# Mutating an antibody Fv against a TusA family protein

The target is a TusA family sulfurtransferase from Thermoprotei, or possibly one domain of it.

Target sequence: MSSEKKRFTIDLEKEAVTCGGVVAAILTNLKRVKPGEELYVKAGEDQIKELNEILDLLNRHEIIKIITKYSDREYILMRLK

Starting antibody Fv, heavy and light variable domains: VH: QVQLVQSGAEVKKPGSSVKVSCKASGGTSSLGQASWVRQAPGQGLEWMGWIDIGLGLTNYAQKFQGRVIITADESSNTAYMELNSLKSEDTAVYYCAKHKLEKVGGLFFPRNNFLVIWGQGTMVTVSS VL: DIVLTQTPLSLPVSLGDQASISCRSSQSLLSSDGNTYLHWYLQKPGQSPKLLIYKVSNRYSGVPDRFSGSGSGTDFTLKISRVEAEDLGVYFCSQLTSLSTATFGAGTKLELK

In silico complex, binder last:
């Protein structure tokens, strides 16, 4: 019996320009992600600083946790609340 | 069209706390994101903190870290700012201000992020 | 933290004068999305601040065209081509970070000579 976890994907190199930056892209997409669902995030090299800042803030508020860190630019996150 | 209405003036003693409310009314828009900004008599504007109401995410100015608590009740479209351990230097008018959010391609983001609508202000006086 | 330095702090004028107010940022305000989130607010006596100019040069709804903003990077200017009595008050420049934190300049009081 297979089950499919709903996973949202953000390619920040594409979406940050559209959304008004890395943080805006993350927050906007996160609002579509329910507690228990996952968010895959991939960033460009020049986006690492902003990505680190928003992930740290979200983690300290326990809004997300990092499930998998593939690199400084590529994560799977889970929405906690 | 949207208005921000704040709670009334307060007189407080040093060491106590104050909680100021800010309710959005009129139109269909929620607060979404809101900031709290204060202004001491005869002085400039000082940002205190911000909240994204949908996520409950806050970020505070370092000066107020540990003393300020910003919360919201999404169902009543109301934000709150609580400032603890009050000192005479905290005497000021406290403003709430709504951030502009812009929807592009089915997503909301602060592309035109600025403090678009301000409340009327709440005078908090801290004196012995 | 970003520091915004406004000059002058007081600007005495006669009605009809052109006025120019400077705002300098301690670091570039250019965002990775290509926008510069530098804004101007006017606070008239006894009132809340009101948005005047957003993103350097865009007039907010209802703002007369005698107000114009310009600049880039770290240096920004607000100009009033012909000062009217309703323009008197304190002008603040402001910026927002990607985390939606705001910084304000100290303000410039536009007042009659």
């Amino acid at each position: 019996m297979s089950s499919e976890k709903k996973r949202f994907t953000i390619d920040l190199e594409k979406e940050a320009v559209t959304c008004g930056g890395v943080v805006a892209a993350i927050l906007t997409n996160l609002k579509r992600v329910k507690p228990g669902e996952e968010l895959y995030v991939k960033a460009g090299e020049d986006q690492i600083k902003e990505l680190n800042e928003i992930l740290d803030l979200l983690n300290r508020h326990e809004i997300i946790k990092i499930i998998t860190k593939y690199s400084d630019r590529e994560y799977i996150l889970m929405r906690l609340k | 069209q949207v208005q921000l209405v704040q709670s009334g003036a307060e007189v407080k003693k040093p060491g106590s706390s104050v909680k100021v409310s800010c309710k959005a009314s009129g139109g269909t828009s929620s607060l979404g994101q809101a900031s709290w900004v204060r202004q001491a008599p005869g002085q400039g504007l000082e940002w205190m903190g911000w909240i994204d109401i949908g996520l409950g995410l806050t970020n505070y100015a370092q000066k107020f870290q540990g003393r300020v608590i910003i919360t919201a009740d999404e169902s009543s479209n109301t934000a709150y700012m609580e400032l603890n351990s009050l000192k005479s230097e905290d005497t000021a008018v406290y403003y709430c201000a709504k951030h502009k959010l812009e929807k592009v391609g089915g997503l909301f983001f602060p592309r035109n992020n600025f403090l678009v609508i301000w409340g009327q202000g709440t005078m908090v006086t801290v004196s012995s | 933290d970003i520091v915004l330095t406004q000059t002058p702090l007081s600007l005495p004028v006669s009605l009809g004068d052109q006025a120019s107010i400077s705002c300098r940022s301690s670091q570039s305000l250019l965002s990775s999305d290509g926008n510069t989130y530098l804004h101007w607010y006017l606070q008239k006596p006894g009132q809340s601040p009101k948005l005047l100019i957003y993103k350097v040069s865009n007039r907010y709804s209802g703002v007369p065209d005698r107000f114009s903003g310009s600049g880039s990077g770290t240096d920004f200017t607000l100009k009033i081509s012909r000062v009217e009595a309703e323009d008197l008050g304190v002008y603040f420049c402001s910026q927002l970070t990607s985390l939606s934190t705001a910084t304000f300049g100290a303000g410039t009081k536009l007042e009659l000579k």

The site is mostly helical. It includes hydrophobic target residues such as Val23, Leu27, Ile54 and Leu57, polar ones such as Lys31, Glu50 and His61, and a loop at Gly20 and Gly21. Numbering runs sequentially along each chain, and antibody residues are marked heavy or light.

All structures and binding effects here are a model's predictions, not measurements. Each mutant is built from and compared with the current lead, initially the starting design.

## Heavy Asp52 to Glu, light Tyr37 to Phe

Problem: Heavy Asp52 in CDR-H2 forms a salt bridge with target Lys31, and light Tyr37 in CDR-L1 grazes target Gly20. Estimate whether these mutations improve, impair or maintain binding.

Solution: They likely impair it. The model cannot place the mutant reliably. Glutamate keeps the charge but is longer, while phenylalanine lacks tyrosine's hydroxyl; either could be responsible.

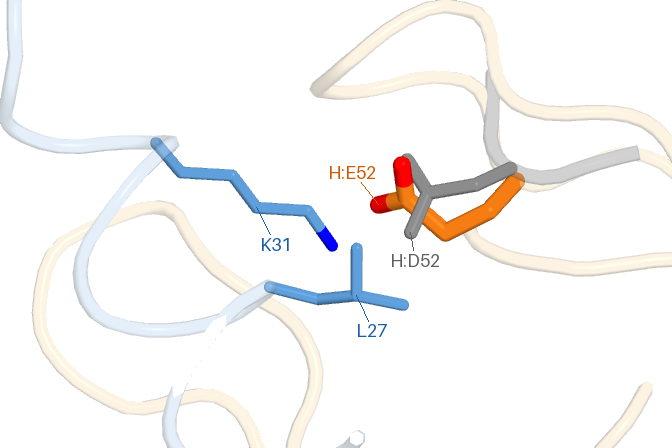
Heavy Asp52 to Glu, laid onto the lead's pose near target Leu27 and Lys31, with the old side chain gray, the new one orange and target residues blue. Here and below, any dashes link polar atoms that lie close in one sampled model; the text goes by what most predictions agree on, which may be fewer bonds.

## Light Asp33 to Asn

Problem: Light Asp33 in CDR-L1 rests against target Gly20. Determine whether the Asn mutant retains, exceeds or falls short of the current lead's binding.

Solution: It is predicted to fall short, with no dependable pose. Asparagine is similar in size but neutral, so the charge or hydrogen-bonding pattern of aspartate may matter beside this loop.

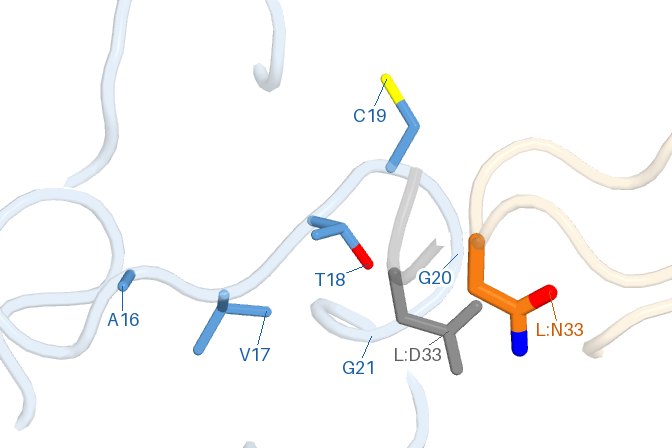
Light Asp33 to Asn, with target Ala16 through Gly21.

## Light Ser31 to Thr

Problem: Light Ser31 in CDR-L1 has no consistent contact with the target. Indicate whether threonine raises, lowers or preserves binding.

Solution: It raises predicted binding, and this mutant becomes the current lead. Threonine makes no consistent contact either, and heavy Phe109 loses its packing against target Thr18. The contacts do not explain the gain.

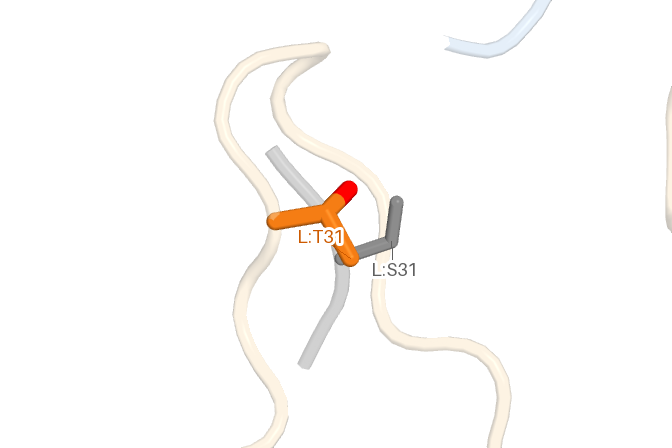
Light Ser31 to Thr, with no target residue near enough to show.

## Heavy Gly32 to Leu, heavy Leu55 to Phe

Problem: Heavy Gly32 in CDR-H1 makes no lasting target contact, while heavy Leu55 in CDR-H2 lies against target Leu27 and Lys31. Which direction does binding move with these mutations?

Solution: Downward, in the prediction. Heavy Leu32 finds no partner. Heavy Phe55 additionally reaches target Leu30 and Ile63, but the salt bridge from heavy Asp52 to target Lys31 disappears. That loss may outweigh the extra packing, though neither mutation is tested alone.

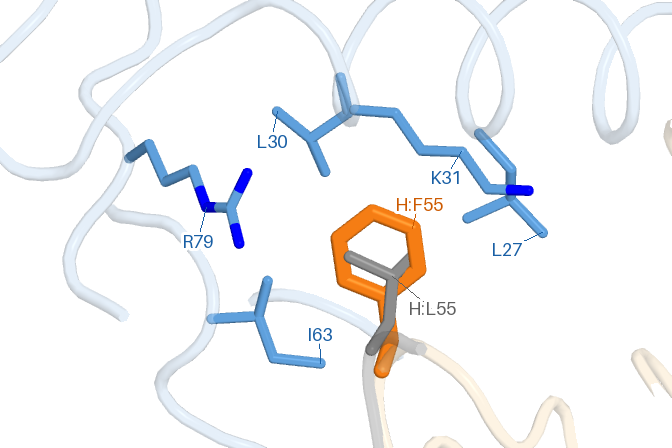
Heavy Leu55 to Phe, with target Leu27, Leu30, Lys31, Ile63 and Arg79.

## Heavy Asp52 to Leu

Problem: Heavy Asp52 pairs with the positive charge of target Lys31. Is the effect of leucine on affinity positive, negative or null?

Solution: The predicted effect is negative. Leucine makes no stable contact, and the antibody shifts. Heavy Asn59 trades packing on target Leu57 for a hydrogen bond to target Arg60, while heavy Leu55 leaves target Lys31 and heavy Thr58 loses a hydrogen bond to target His61. The salt bridge probably helps position CDR-H2.

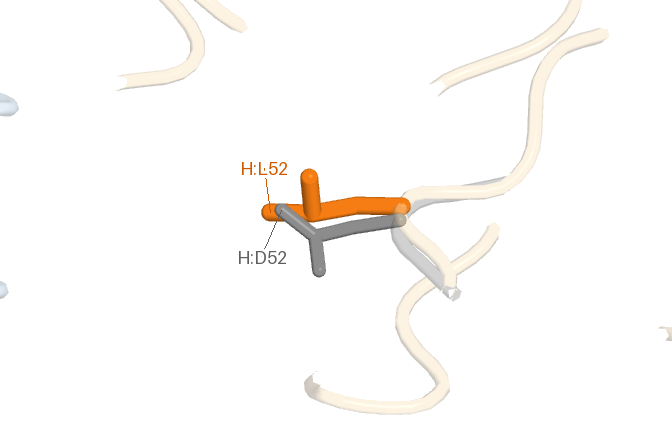
Heavy Asp52 to Leu, with the lead laid onto the mutant's pose and no target residue in range.

## Heavy Arg111 to Thr, light Ser98 to Asn

Problem: Heavy Arg111 in CDR-H3 hydrogen-bonds to the backbone of target Thr18, and light Ser98 in CDR-L3 touches target Val23. True or false: these mutations change binding very little.

Solution: False; predicted binding deteriorates. Light Asn98 still touches target Val23, but heavy Thr111 packs against target Gly20 in place of the hydrogen bond. Losing arginine's reach is a plausible cause, although the light mutation may contribute.

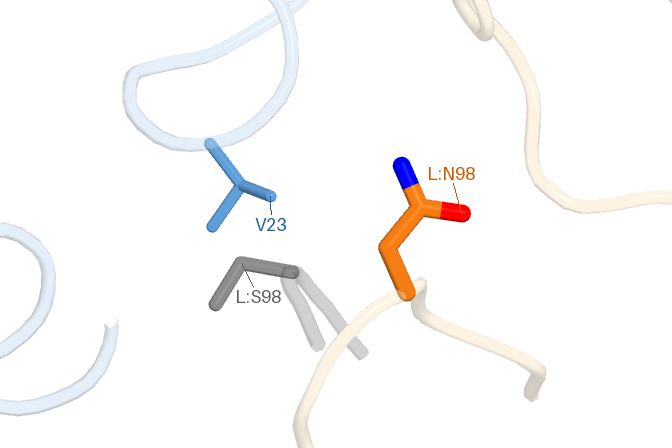
Light Ser98 to Asn near target Val23, with the lead laid onto the mutant's pose.

## Heavy Thr58 to Ile

Problem: Heavy Thr58 in CDR-H2 hydrogen-bonds to target His61 through both backbone and side chain. Estimate whether isoleucine improves, impairs or maintains binding.

Solution: It likely impairs it. Only the backbone bond survives. Isoleucine is branched like threonine but has no hydroxyl, suggesting that the polar group is what counts here.

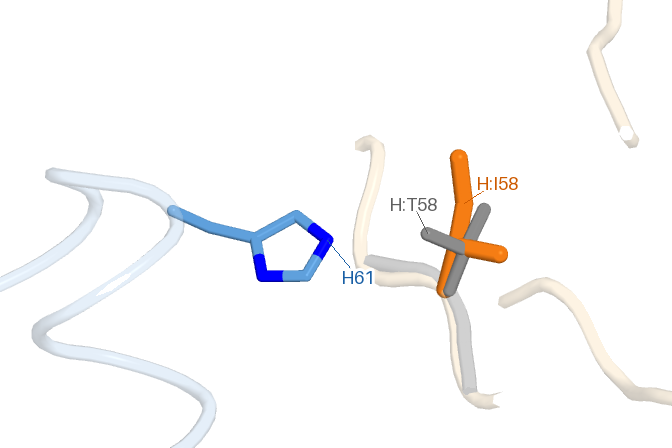
Heavy Thr58 to Ile, with target His61.

## Heavy Leu55 to Gln

Problem: Heavy Leu55 sits against target Leu27 and Lys31. Determine whether the Gln mutant retains, exceeds or falls short of the current lead's binding.

Solution: It is expected to fall short. Glutamine holds no contact, and the pose moves. The heavy Asp52 salt bridge breaks, and heavy Leu57 leaves target Leu58 and Ile63, while new contacts form with target Ala24, Leu27 and Arg60. A polar amide probably suits this greasy patch poorly.

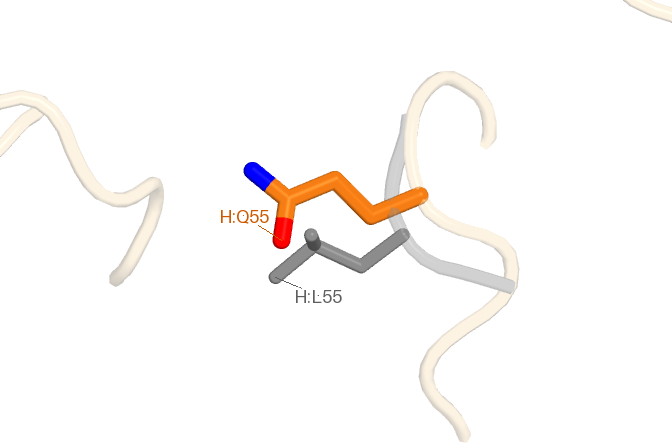
Heavy Leu55 to Gln, with the lead laid onto the mutant's pose and no target residue in range.

## Heavy Asp52 to Arg, heavy Thr58 to Met

Problem: Heavy Asp52 bridges to target Lys31, and heavy Thr58 hydrogen-bonds to target His61. Indicate whether these mutations raise, lower or preserve binding.

Solution: They lower predicted binding sharply, leaving no trustworthy pose. Arginine would bring a positive charge toward the lysine, and methionine lacks the hydroxyl. Both may hurt.

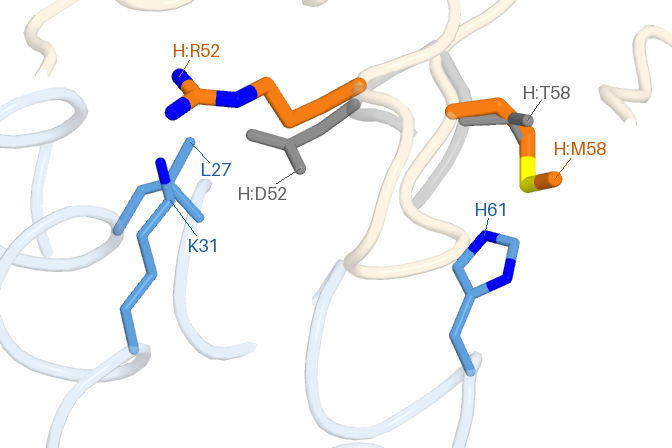
Heavy Asp52 to Arg and Thr58 to Met, with target Leu27, Lys31 and His61.

## Heavy Phe109 to Tyr

Problem: Heavy Phe109 in CDR-H3 packs against target Cys19 and Thr28. Which direction does binding move with tyrosine?

Solution: Upward, by prediction, and the mutant becomes the current lead. The ring keeps the same partners. Its added hydroxyl may suit the partly polar surroundings, but no new hydrogen bond appears at this stage.

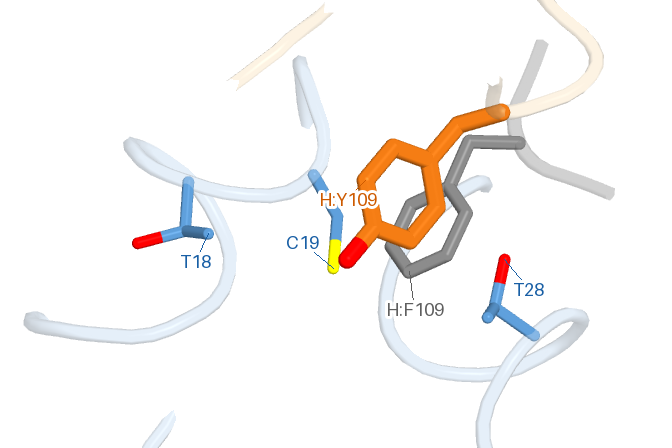
Heavy Phe109 to Tyr, with target Thr18, Cys19 and Thr28.

## Heavy Val104 to Ile, heavy Asn113 to Arg

Problem: In CDR-H3, heavy Val104 brushes target Thr18, and heavy Asn113 has no regular target contact. Is the effect of these mutations on affinity positive, negative or null?

Solution: Positive, as modelled, so both are carried forward. Heavy Ile104 still only brushes target Thr18, while heavy Arg113 hydrogen-bonds to the backbone of target Gly20. Arginine's length may let it reach the exposed loop, though its contribution is not isolated.

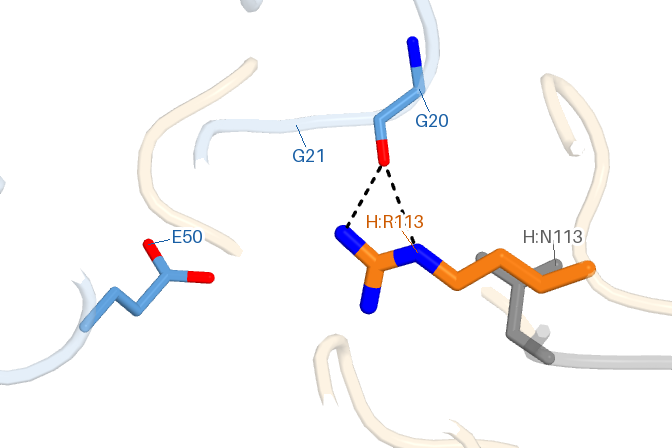
Heavy Asn113 to Arg, with target Gly20, Gly21 and Glu50.

## Heavy Gly54 to Glu

Problem: Heavy Gly54 in CDR-H2 makes glancing contact with target Arg79. True or false: glutamate changes binding very little.

Solution: True, in the prediction, and the current lead stays. Glutamate leans on target Lys31 without forming a salt bridge, while heavy Asn59 loses contact with target Leu57. The gain and loss may cancel.

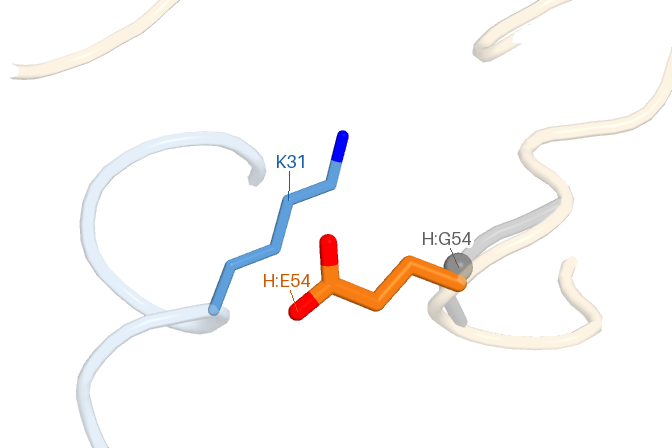
Heavy Gly54 to Glu, with target Lys31.

## Heavy Phe108 to Pro, heavy Pro110 to Ile

Problem: In CDR-H3, the backbone of heavy Phe108 hydrogen-bonds to target Thr28, and heavy Pro110 rests on target Ala24. Estimate whether these mutations improve, impair or maintain binding.

Solution: They likely impair it severely. Heavy Pro108, which has no backbone NH, only skims target Thr28, and heavy Ile110 meets target Leu27. Light Asp33 gains contact with target Gly20, but heavy Arg113 loses its bond there, and heavy Trp50 and light Ser98 lose packing. Moving the proline probably reshapes the loop.

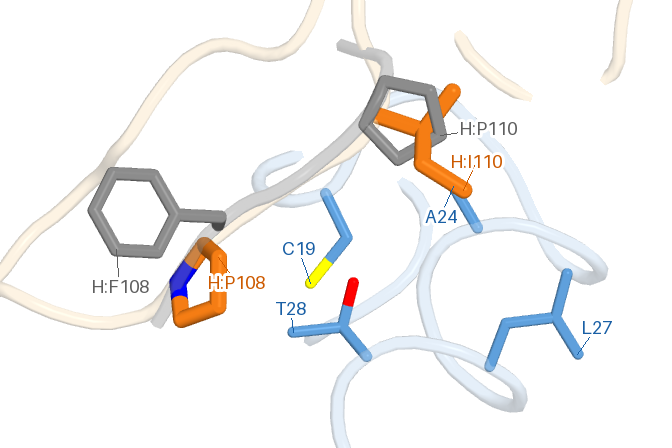
Heavy Phe108 to Pro and Pro110 to Ile, with target Cys19, Ala24, Leu27 and Thr28.

## Light Thr31 to Ser, light Ser100 to Leu

Problem: Neither light Thr31 nor light Ser100, in CDR-L3, contacts the target consistently. Determine whether this mutant retains, exceeds or falls short of the current lead's binding.

Solution: It roughly retains predicted binding, and neither mutation is kept. Light Ser31 finds no partner, while light Leu100 reaches target Val23 and Leu57 and light Leu99 gains target Ala24. However, light Ser98 leaves target Val23 and Glu50, and heavy Leu57 leaves target Leu27. These losses, or undoing the threonine, may offset the new packing.

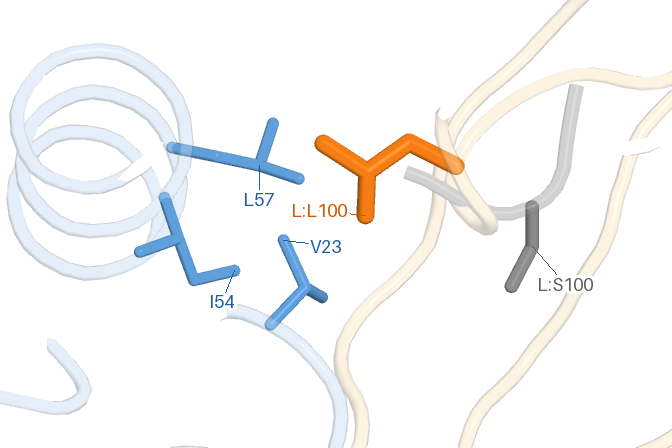
Light Ser100 to Leu, with target Val23, Ile54 and Leu57.

## Light Ser100 to Phe

Problem: Light Ser100 has no lasting partner on the target. Indicate whether phenylalanine raises, lowers or preserves binding.

Solution: It raises predicted binding, giving a new lead. The ring packs against target Val23, Glu53, Ile54 and Leu57. Light Ser32 gains contacts with target Gln47 and Glu50, and light Tyr37 hydrogen-bonds to the backbone of target Gly20. Light Ser98 and heavy Leu57 lose the same contacts as with leucine, but the broader ring probably covers the hydrophobic patch more fully.

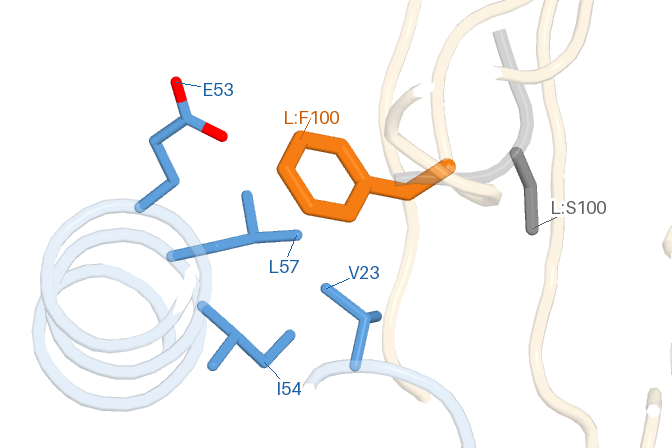
Light Ser100 to Phe, with target Val23, Glu53, Ile54 and Leu57.

## Heavy Leu57 to Ser

Problem: Heavy Leu57 in CDR-H2 nestles among target Leu57, Leu58, His61 and Ile63. Which direction does binding move with serine?

Solution: Steeply downward, in the prediction, and the pose becomes uncertain. Small, polar serine presumably cannot fill this largely hydrophobic pocket.

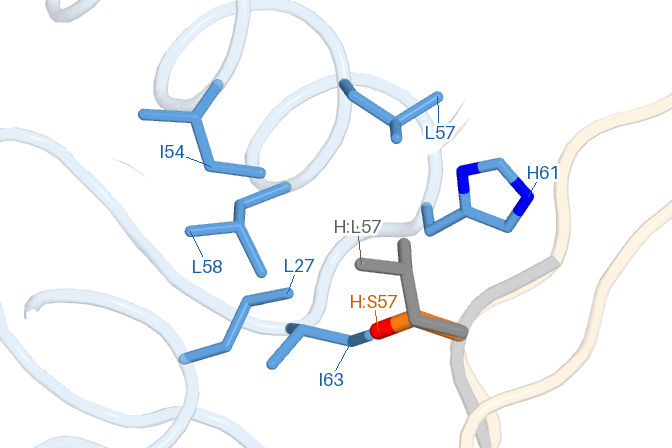
Heavy Leu57 to Ser, laid onto the lead's pose near target Leu27, Ile54, Leu57, Leu58, His61 and Ile63.

## Heavy Asp52 to Tyr, heavy Leu55 to Tyr

Problem: Heavy Asp52 bridges to target Lys31, and heavy Leu55 packs against target Leu27, Leu30 and Lys31. Is the effect of these mutations on affinity positive, negative or null?

Solution: The predicted effect is strongly negative. Neither tyrosine holds a contact, and the antibody shifts. Heavy Trp50 slides from target Leu27 to Leu57, and heavy Thr58 loses a bond to target His61, while new hydrogen bonds form to target Lys31 and Arg60. The lost charge and added bulk probably dislodge CDR-H2.

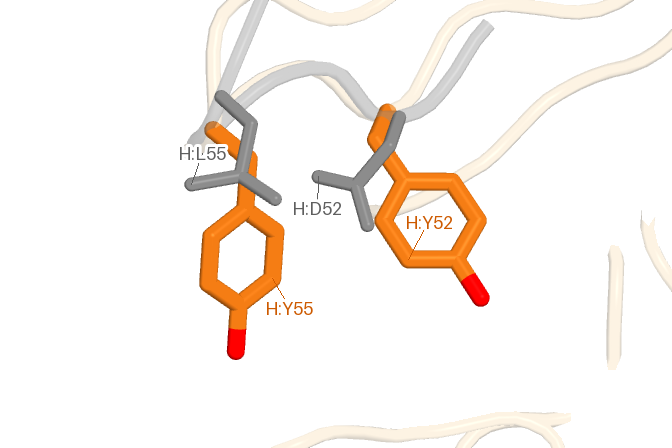
Heavy Asp52 to Tyr and Leu55 to Tyr, with the lead laid onto the mutant's pose and no target residue in range.

## The resulting design

The best design carries light Ser31 to Thr and Ser100 to Phe, plus heavy Val104 to Ile, Phe109 to Tyr and Asn113 to Arg. Its predicted binding is far better than the starting design's, and its interface is confidently modelled. In this structure, heavy Tyr109 also hydrogen-bonds to target Glu15.

Final sequence: VH: QVQLVQSGAEVKKPGSSVKVSCKASGGTSSLGQASWVRQAPGQGLEWMGWIDIGLGLTNYAQKFQGRVIITADESSNTAYMELNSLKSEDTAVYYCAKHKLEKIGGLFYPRNRFLVIWGQGTMVTVSS VL: DIVLTQTPLSLPVSLGDQASISCRSSQSLLTSDGNTYLHWYLQKPGQSPKLLIYKVSNRYSGVPDRFSGSGSGTDFTLKISRVEAEDLGVYFCSQLTSLFTATFGAGTKLELK

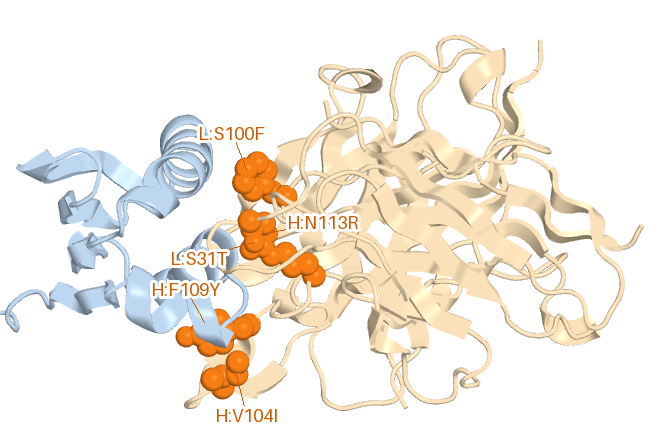
The final complex, with the target pale blue, the antibody pale orange and side chains that differ from the start as orange spheres.

## What this target wants

In CDR-H2, the predictions favor a short acid at heavy 52 for target Lys31, leucines at heavy 55 and 57 for the hydrophobic surface, and threonine's hydroxyl at heavy 58 for target His61.

In CDR-H3, they favor tyrosine at heavy 109, an undisturbed backbone at heavy 108 and 110, and, less certainly, arginines at heavy 111 and 113 reaching the backbone of target Thr18 and Gly20.

On the light chain, they favor an aromatic ring at 100 over target Val23, Ile54 and Leu57, aspartate at 33 beside the glycine loop, and, for unclear reasons, threonine at 31.

They disfavor replacing heavy Asp52, making the CDR-H2 leucines polar, moving the CDR-H3 proline, and adding bulk at the expense of the salt bridge.